# Fitting an antibody to a DUF1488 protein

The surface this antibody covers has a loop rich in glycines and aromatic residues at its centre. Around it lie the target's N-terminus, the end of a helix and a short stretch near the C-terminus. The target is a DUF1488 domain-containing protein from Sphingomonas montanisoli, and the binder is an antibody Fv.

Target sequence: MPYRTAIIGNLDLVEIDREGPIPAFVGKIDNRTLIVRFDVAALAKVAGKVGSGESVARALQARAPAIQAAAQTLLKGGFWTETEDGIEILVTALDL

Starting design: VH: EVQLVQSGAEVKKPGASVKVSCKASGYTFTDGYMYWVRQAPGQGLEWIGEIILGSGDTNFNEKFKSRATLTVDTSTSTAYLELSSLRSEDTAVYYCARNTNEFYWGQGTLVTVSS VL: DIQMTQSPSSLSASVGDRVTITCKASQNIGEVLAWFQQKPGKAPKGLIRSASVLASGVPSRFSGSGSGTDFTLTISSLQPEDFATYYCQQLDDVPLTFGQGTKVEIK

Modelled complex:
Amino acid sequence: MPYRTAIIGNLDLVEIDREGPIPAFVGKIDNRTLIVRFDVAALAKVAGKVGSGESVARALQARAPAIQAAAQTLLKGGFWTETEDGIEILVTALDL
Amino acid sequence: EVQLVQSGAEVKKPGASVKVSCKASGYTFTDGYMYWVRQAPGQGLEWIGEIILGSGDTNFNEKFKSRATLTVDTSTSTAYLELSSLRSEDTAVYYCARNTNEFYWGQGTLVTVSS
Amino acid sequence: DIQMTQSPSSLSASVGDRVTITCKASQNIGEVLAWFQQKPGKAPKGLIRSASVLASGVPSRFSGSGSGTDFTLTISSLQPEDFATYYCQQLDDVPLTFGQGTKVEIK
């Protein structure tokens, strides 16, 4: 199983522009791109009541080790999907 | 909505092979993987192996590796487990299962191996 | 292979009781553990992933905890529909082994 033994490396915070800037972490596992996305509740939990995009980004970066650990657990458990761009993992509020 | 629908019950003699199907619907078939579990009557759950639906890459419990084959048919969104050289102790309900954002399980397929 | 040991093997409890089921891994598996409920004649139903994360639609009386080797499933107030067999599964390393199960009977 190529992904079960894969170690998630360094994650970089980016903004994915679909309907406006949406924060995500991007990294690699083996030769594949990994995208770590968040549901609305997870973003609210991390950022609290702050409405600024910069404040959300700073809050997410401060939690990066916990987010990486959550993503690693989800990857091993098989809780991922494959898209044309790579592997996606959704981190929910309950994962944090 | 995601559904996994398995083929019907089978009765086999020792030494035969069985092929159980698991048809997926309600999502893109190739965007994850599927695994297989069996449960002998009155017993616990036993993991058999897994297959990545897009690439066909597999992992097996060593117990089954010499007798089990996992395949996919992307045109019909169907995964298959084939178990050969059947013995009476292979009598079990066989399940397909998939993790994505949630847990998904097929309804199970009873395979009975008897003389 | 990672051995998963559940205890107890069975228990009887009354409606409203707090029920605790434990699962011990033979080596550190982090939090890569799931819990399942299975009723007779049915496929297993996923309750918890990642040791503590409830699956969608699972009642809040169910909770999971633990990391490393020791894990616990708790039902805070047992209901008649919770009569079932419960399994843990480690998802850290192949083969992805299950515990032997815990049968919960309503008194």
């Amino acid at each position: 199983m190529p992904y079960r033994t894969a170690i998630i490396g360094n994650l970089d915070l980016v903004e994915i522009d679909r309907e406006g800037p949406i924060p995500a972490f991007v990294g690699k596992i083996d030769n594949r791109t990994l995208i770590v996305r968040f549901d609305v509740a997870a973003l609210a939990k991390v950022a609290g009541k702050v409405g600024s995009g910069e404040s959300v980004a700073r809050a997410l970066q401060a939690r990066a080790p916990a987010i990486q650990a959550a993503a690693q657990t989800l990857l091993k458990g098989g809780f991922w999907t494959e898209t044309e761009d790579g592997i996606e993992i959704l981190v929910t509020a309950l994962d944090l | 909505e995601v559904q996994l629908v398995q083929s019907g019950a089978e009765v086999k003699k020792p030494g035969a092979s069985v092929k159980v199907s698991c048809k997926a619907s309600g999502y893109t078939f190739t965007d994850g993987y599927m695994y297989w579990v069996r449960q002998a009557p009155g017993q616990g759950l036993e993991w058999i192996g897994e297959i990545i639906l897009g690439s066909g890459d597999t992992n097996f419990n060593e117990k089954f590796k010499s007798r089990a084959t996992l395949t996919v048919d992307t045109s019909t969104s169907t995964a298959y487990l084939e178990l050969s050289s059947l013995r009476s102790e292979d009598t079990a309900v066989y399940y397909c299962a998939r993790n994505t954002n949630e847990f998904y399980w097929g309804q199970g397929t009873l395979v009975t191996v008897s003389s | 292979d990672i051995q998963m040991t559940q205890s107890p093997s069975s228990l009887s409890a009354s409606v409203g009781d707090r029920v605790t089921i434990t699962c011990k891994a033979s080596q550190n598996i982090g939090e890569v553990l799931a819990w399942f409920q299975q009723k007779p004649g049915k496929a297993p139903k996923g309750l918890i992933r990642s040791a503590s994360v409830l699956a969608s639609g699972v009642p809040s009386r169910f909770s999971g905890s633990g990391s490393g080797t020791d894990f616990t499933l708790t039902i805070s107030s047992l209901q008649p529909e919770d009569f079932a067999t419960y399994y843990c599964q480690q998802l850290d390393d192949v083969p992805l082994t299950f515990g032997q199960g815990t049968k919960v009977e309503i008194k």

Every structure and outcome here is computed, and none was measured. Numbering runs sequentially along each chain, without an antibody numbering scheme. Binder residues are marked heavy-chain or light-chain, and unmarked residues belong to the target. Each step is made on, and compared with, the best design so far.

## The acidic residues E82 and D95

Problem: Step 1 is heavy-chain D31T + light-chain R49I. The aspartate lies against E82, backbone bonded to backbone. The arginine, a framework residue, touches L74 and F79 and forms a salt bridge with D95. Does the pair help or harm predicted binding?

Solution: It harms it badly, and no reliable complex emerges. Isoleucine cannot pair with the charge of D95, a plausible cause, though either replacement could be responsible.

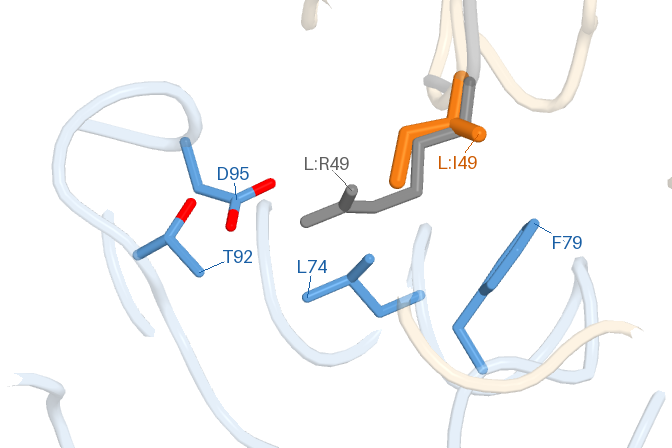
Light-chain R49I near L74, F79, T92 and D95, with the old side chain gray, the new one orange and the target's residues blue. Here and below, any dashes link polar atoms that lie close in one sampled model; the text follows the consensus of the predictions, so the two can differ.

Problem: Step 2 returns to the start with heavy-chain D31N + G32T. The aspartate sits against E82, and the glycine only grazes W80. Is predicted binding hurt or helped?

Solution: Neither, so the starting design stays. The asparagine hydrogen-bonds to E82, while the threonine meets W80 and bonds to the backbone of G78. These added contacts bring no clear advantage.

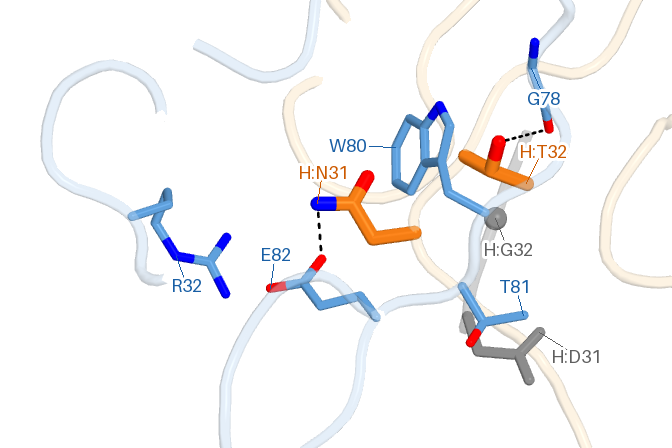
Heavy-chain D31N + G32T beside G78, W80, T81 and E82.

Problem: Step 3 is heavy-chain I52Y, in CDR-H2, where the isoleucine rests on P2. Is the variant expected to hold the target as well as before?

Solution: Yes, and better, making it the best design so far. Tyrosine keeps P2, reaches W80 and hydrogen-bonds to E82. Its broad ring and polar tip probably suit this mixed surface, outweighing the light-chain contacts lost at R4.

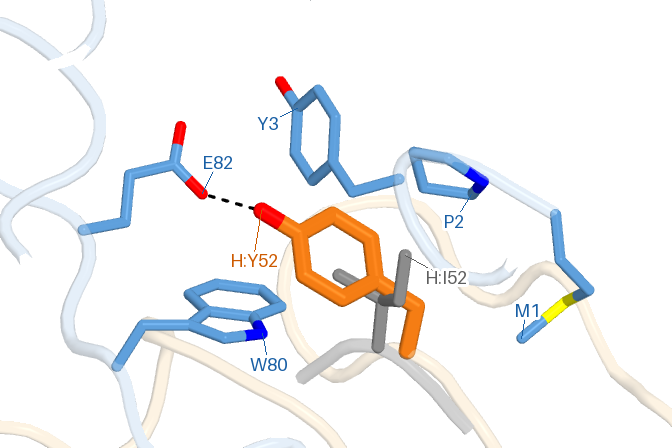
Heavy-chain I52Y among P2, W80 and E82.

Problem: Step 4 is light-chain S50L + D92E. The serine brushes T73, L74 and D95, and the aspartate forms a salt bridge with K76. Is this a predicted gain, a loss or neutral?

Solution: A large loss, with no dependable placement of the antibody. Leucine may crowd a space that fits serine, or the longer glutamate may meet K76 poorly. Both are dropped.

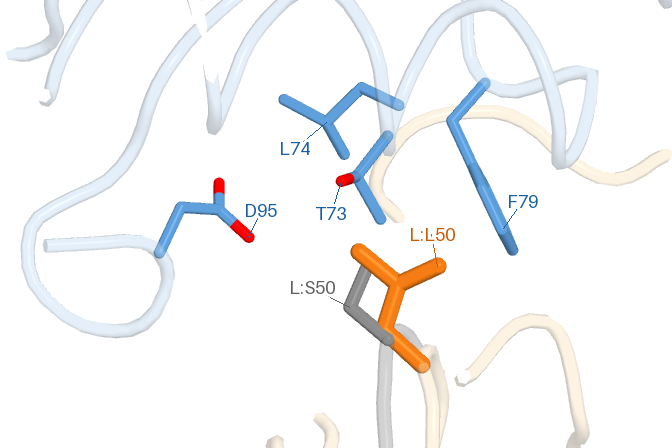
Light-chain S50L near T73, L74, F79 and D95.

## The loop from G77 to E82

Problem: Step 5 is heavy-chain G54R + T100Y. The glycine has no steady partner, and the threonine, in CDR-H3, touches T81. Do these replacements help or harm binding in the prediction?

Solution: They help, and both are carried forward. The arginine forms a salt bridge with E82, despite approaching the positive R32. The tyrosine keeps T81 and adds a backbone-to-backbone hydrogen bond with W80. Either could supply the benefit.

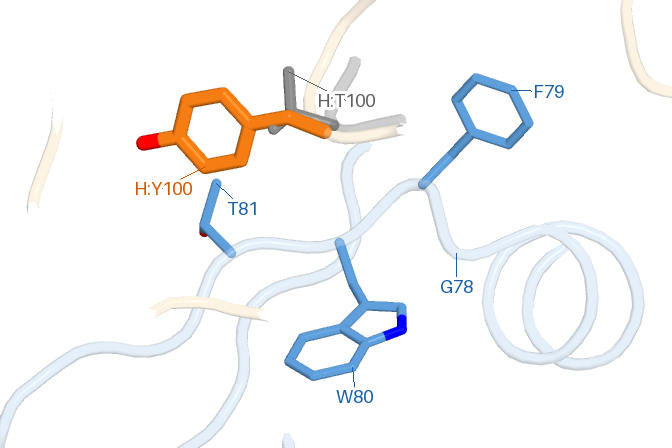
Heavy-chain T100Y along G78, F79, W80 and T81.

Problem: Step 6 combines heavy-chain T30R + F103L with light-chain L91E. The threonine skims E82, the phenylalanine lies against F79, and the leucine covers G77. Does this hurt or help modelled binding?

Solution: It hurts severely, leaving no trustworthy pose, and the set is discarded. A charge pressed against G77, which has no side chain to pair with, could be costly, but the three effects cannot be separated.

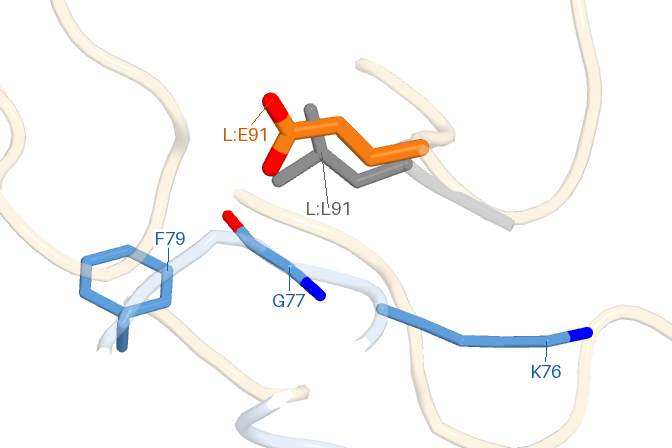
Light-chain L91E, laid onto the earlier design's pose, near K76, G77 and F79.

Problem: Step 7 joins heavy-chain Y33E + N99Y to light-chain V32L. The tyrosine touches M1. The asparagine hydrogen-bonds to the backbone of G77 and lies along G78 and F79, while the valine meets T73 and K76. Is the predicted hold as good as before?

Solution: No, it is far poorer, with no convincing complex, and none is kept. One possible reason is that a bulky ring cannot reproduce the asparagine's close bond to the loop.

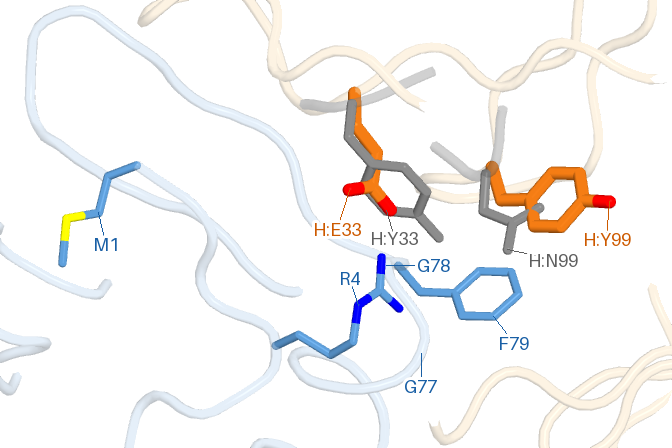
Heavy-chain Y33E + N99Y with M1, R4, G77, G78 and F79.

Problem: Step 8 is heavy-chain D31G + F103M with light-chain E31R. The aspartate touches T81 and bonds to the backbone of E82, but sits near that residue's like charge. The phenylalanine meets F79, and the glutamate grazes T73. Is the prediction a gain, a loss or neutral?

Solution: A gain, and all three carry forward. Methionine still covers F79, the arginine skims T73, and glycine only brushes E82. Relief of repulsion may contribute, although removing the same charge in step 2 brought no clear benefit.

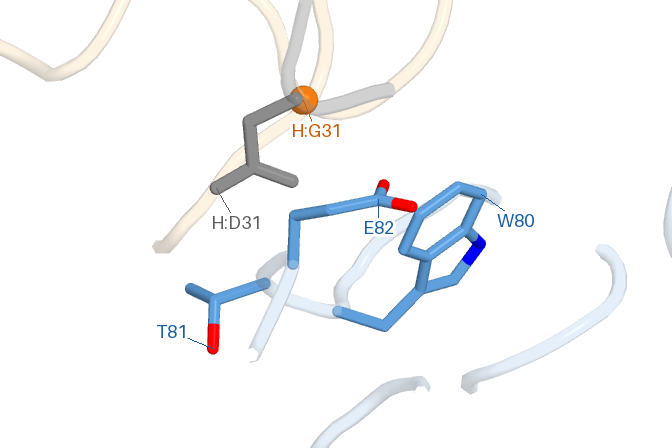
Heavy-chain D31G beside W80, T81 and E82.

## The N-terminus and the light-chain side

Problem: Step 9 is heavy-chain N59F, where the asparagine touches M1. Is the replacement predicted to help or harm?

Solution: Neither, really, and the asparagine stays. Phenylalanine also meets M1, while heavy-chain Y33 loses its contacts with M1 and P2. The ring may simply trade one interaction for another.

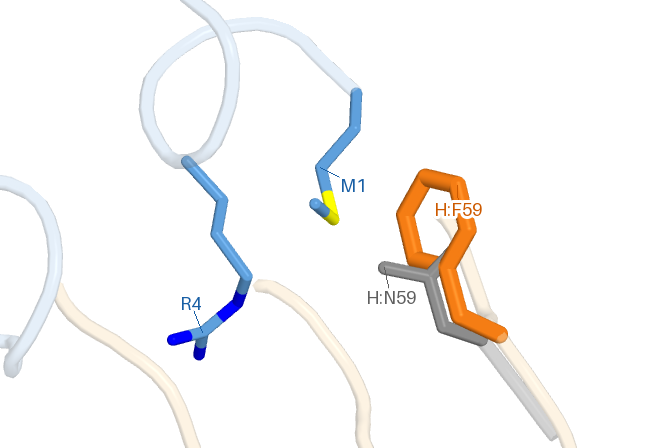
Heavy-chain N59F near M1 and R4.

Problem: Step 10 is heavy-chain G32P + light-chain S50R. The glycine lightly touches W80 and E82, and the serine does the same at T73, L74 and D95. Do they hurt or help predicted binding?

Solution: They hurt greatly and are dropped. Yet proline meets G78 and W80, and arginine spreads over A70, T73 and L74 and forms a salt bridge with D95. These contacts do not explain the result. Proline may strain its loop, or light-chain position 50 may lack room, which would also fit step 4.

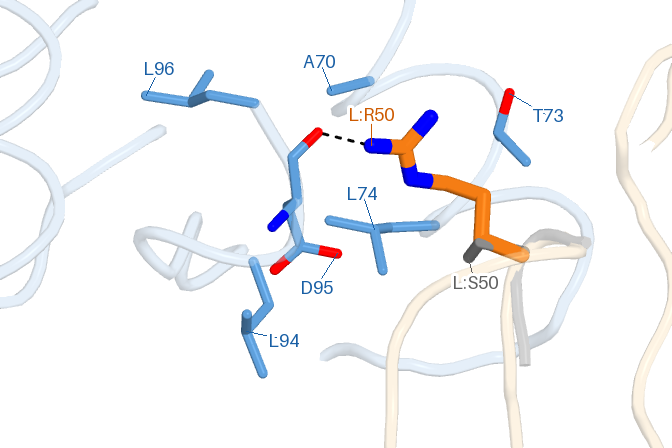
Light-chain S50R among A70, T73, L74 and D95.

Problem: Step 11 is heavy-chain Y52W + light-chain R49K. The tyrosine touches P2 and W80 and bonds to E82. The arginine meets F79 and pairs with D95. Should we expect the variant to hold on as well?

Solution: No, the predicted hold is weaker, so neither is kept. Tryptophan retains P2 and W80 but loses the E82 bond. Lysine preserves the arginine's contacts and adds L74. The larger ring may fit less well, though the lysine cannot be cleared.

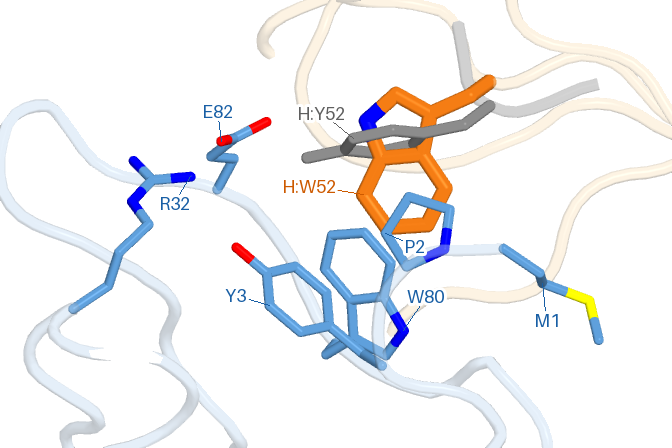
Heavy-chain Y52W near P2, Y3, W80 and E82.

Problem: Step 12 is heavy-chain Y33L + light-chain V53I. The tyrosine touches M1, R4 and W80 and bonds to the backbone of P2. The valine lies against L94 and D95. Is this a computed gain, a loss or neutral?

Solution: A gain, giving a new best design so far. Leucine keeps R4 and W80, and isoleucine keeps the valine's partners. Heavy-chain Y52 now bonds to the backbone of Y3 and R4 instead of E82, and heavy-chain R54 loses its salt bridge. The smaller leucine may let the neighbouring tyrosine settle against the N-terminus, though the isoleucine could also contribute.

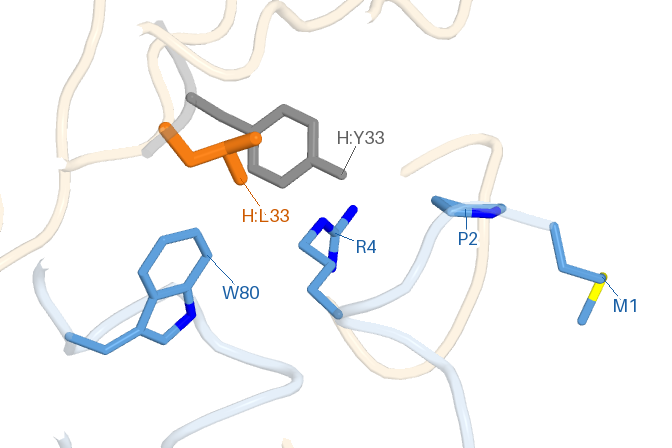
Heavy-chain Y33L with M1, P2, R4 and W80.

Problem: Step 13 is heavy-chain Y52L + D57S. The tyrosine covers P2, Y3, R4 and W80, bonding to the backbone of Y3 and R4. The aspartate forms a salt bridge with R32. Does the pair help or harm modelled binding?

Solution: Neither, and it is not adopted. Leucine still touches P2, Y3 and W80, while serine gives up R32 and bonds to the backbone of M1. The new contacts may offset the lost ones.

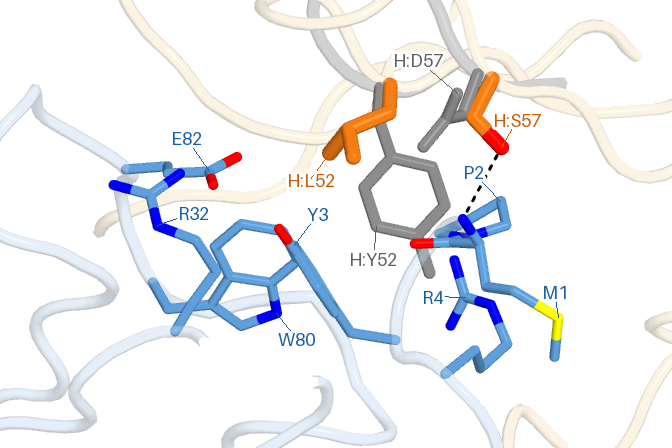
Heavy-chain Y52L + D57S among M1, P2, Y3, R32 and W80.

## From the helix end to D95

Problem: Step 14 is light-chain I53H, in CDR-L2, where the isoleucine rests against L94 and D95. Does histidine hurt or help the prediction for binding?

Solution: It hurts, so isoleucine stays. Histidine keeps L94 and hydrogen-bonds to D95, but contacts elsewhere slip, including the salt bridge from heavy-chain D57 to R32. A branched, nonpolar side chain probably sits better here.

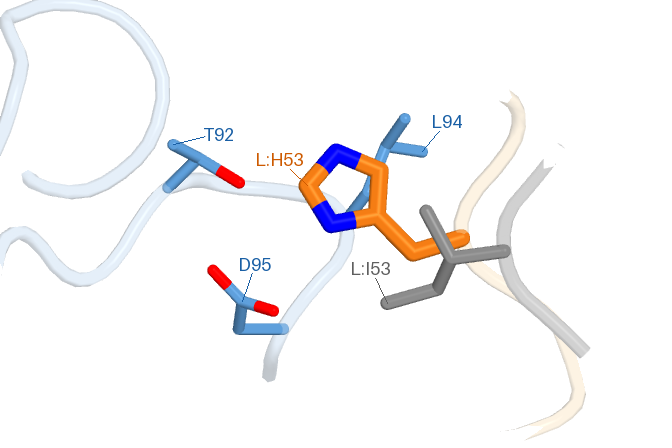
Light-chain I53H beside T92, L94 and D95.

Problem: Step 15 is light-chain R31K, where the arginine just reaches T73. Is the variant predicted to hold on as well?

Solution: Yes, about as well, and arginine is retained. Lysine makes the same faint contact, so this edge position seems indifferent to which positive side chain it carries.

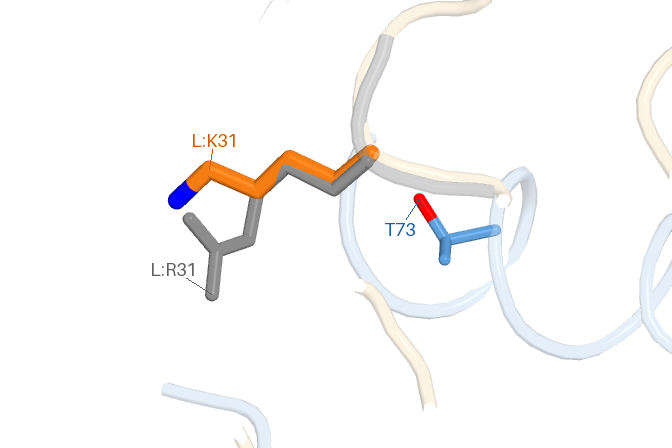
Light-chain R31K near T73.

Problem: Step 16 is heavy-chain Y100V + light-chain R49Y. The tyrosine lies on W80 and T81, and the arginine touches F79 and pairs with D95. Does the prediction show a gain, a loss or no change?

Solution: A loss, and both are dropped. Valine only skims the loop. The new tyrosine meets L74 and F79 but forms no salt bridge. Thinner loop coverage and the missing charge are both plausible causes.

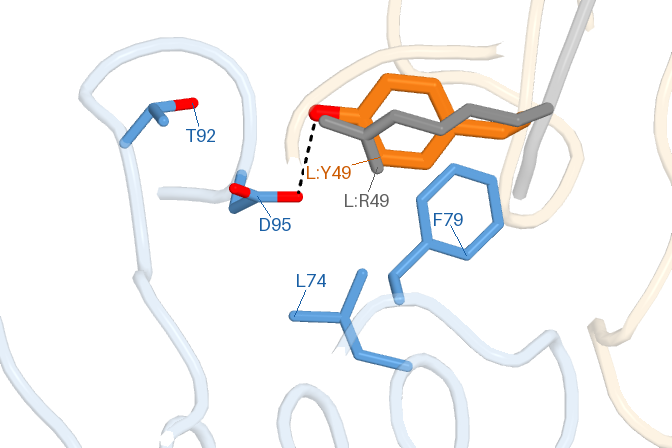
Light-chain R49Y near L74, F79, T92 and D95.

Problem: Step 17 is heavy-chain N99L + light-chain L91V. The asparagine bonds to the backbone of G77 and touches G78 and F79. The leucine covers G77 and bonds to R4 through its own backbone. Is predicted binding helped or harmed?

Solution: It is harmed badly, and neither is kept. Valine preserves its predecessor's contacts, but the new leucine retains only G78. Suspicion falls on the lost G77 bond, since leucine has a similar size to asparagine but no polar group.

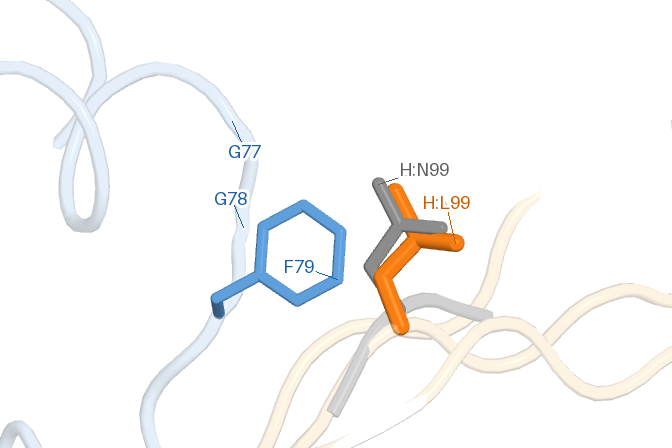
Heavy-chain N99L against G77, G78 and F79.

## What this target wants

The overall best design comes from step 12. It carries heavy-chain D31G + Y33L + I52Y + G54R + T100Y + F103M and light-chain E31R + V53I. Its modelled interface is confident, and it is predicted to bind far better than the start.

Final design: VH: EVQLVQSGAEVKKPGASVKVSCKASGYTFTGGLMYWVRQAPGQGLEWIGEIYLRSGDTNFNEKFKSRATLTVDTSTSTAYLELSSLRSEDTAVYYCARNYNEMYWGQGTLVTVSS VL: DIQMTQSPSSLSASVGDRVTITCKASQNIGRVLAWFQQKPGKAPKGLIRSASILASGVPSRFSGSGSGTDFTLTISSLQPEDFATYYCQQLDDVPLTFGQGTKVEIK

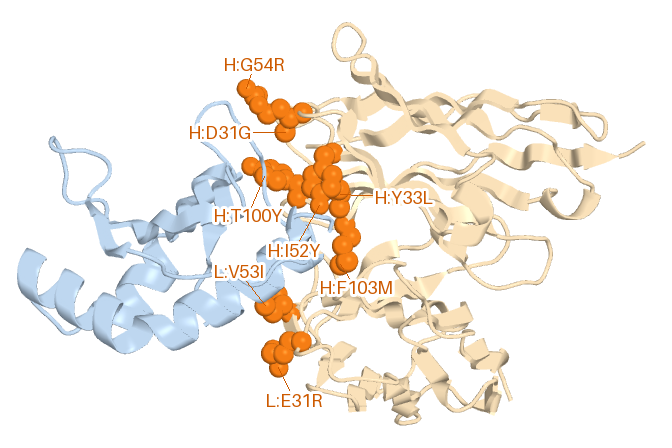
The whole final complex, with the target pale blue, the binder pale orange and side chains that differ from the start as orange spheres.

Along the central loop, the predictions favor a compact hydrogen-bonding residue, heavy-chain N99, at G77, with nonpolar cover from light-chain L91. Heavy-chain M103 meets F79, the ring of heavy-chain Y100 covers W80 and T81, and heavy-chain G31 bonds to the loop through its backbone. Between W80 and the N-terminus, they favor heavy-chain L33 beside Y52 of the same chain. That tyrosine is the only replacement to improve the prediction alone, although leucine there is tolerated alongside heavy-chain D57S.

Around the rim, the favored design pairs opposite charges: heavy-chain E50 with R4, heavy-chain D57 with R32, light-chain D92 with K76 and light-chain R49 with D95. Heavy-chain R54 lies along E82 to E84, and L94 appears to prefer a branched nonpolar partner at light-chain position 53.

The predictions argue against histidine at that position. More tentatively, because the replacements came in groups, they discourage enlarging light-chain S50 or replacing heavy-chain N99, light-chain R49 or light-chain L91. Extra contacts alone are a poor guide on this surface.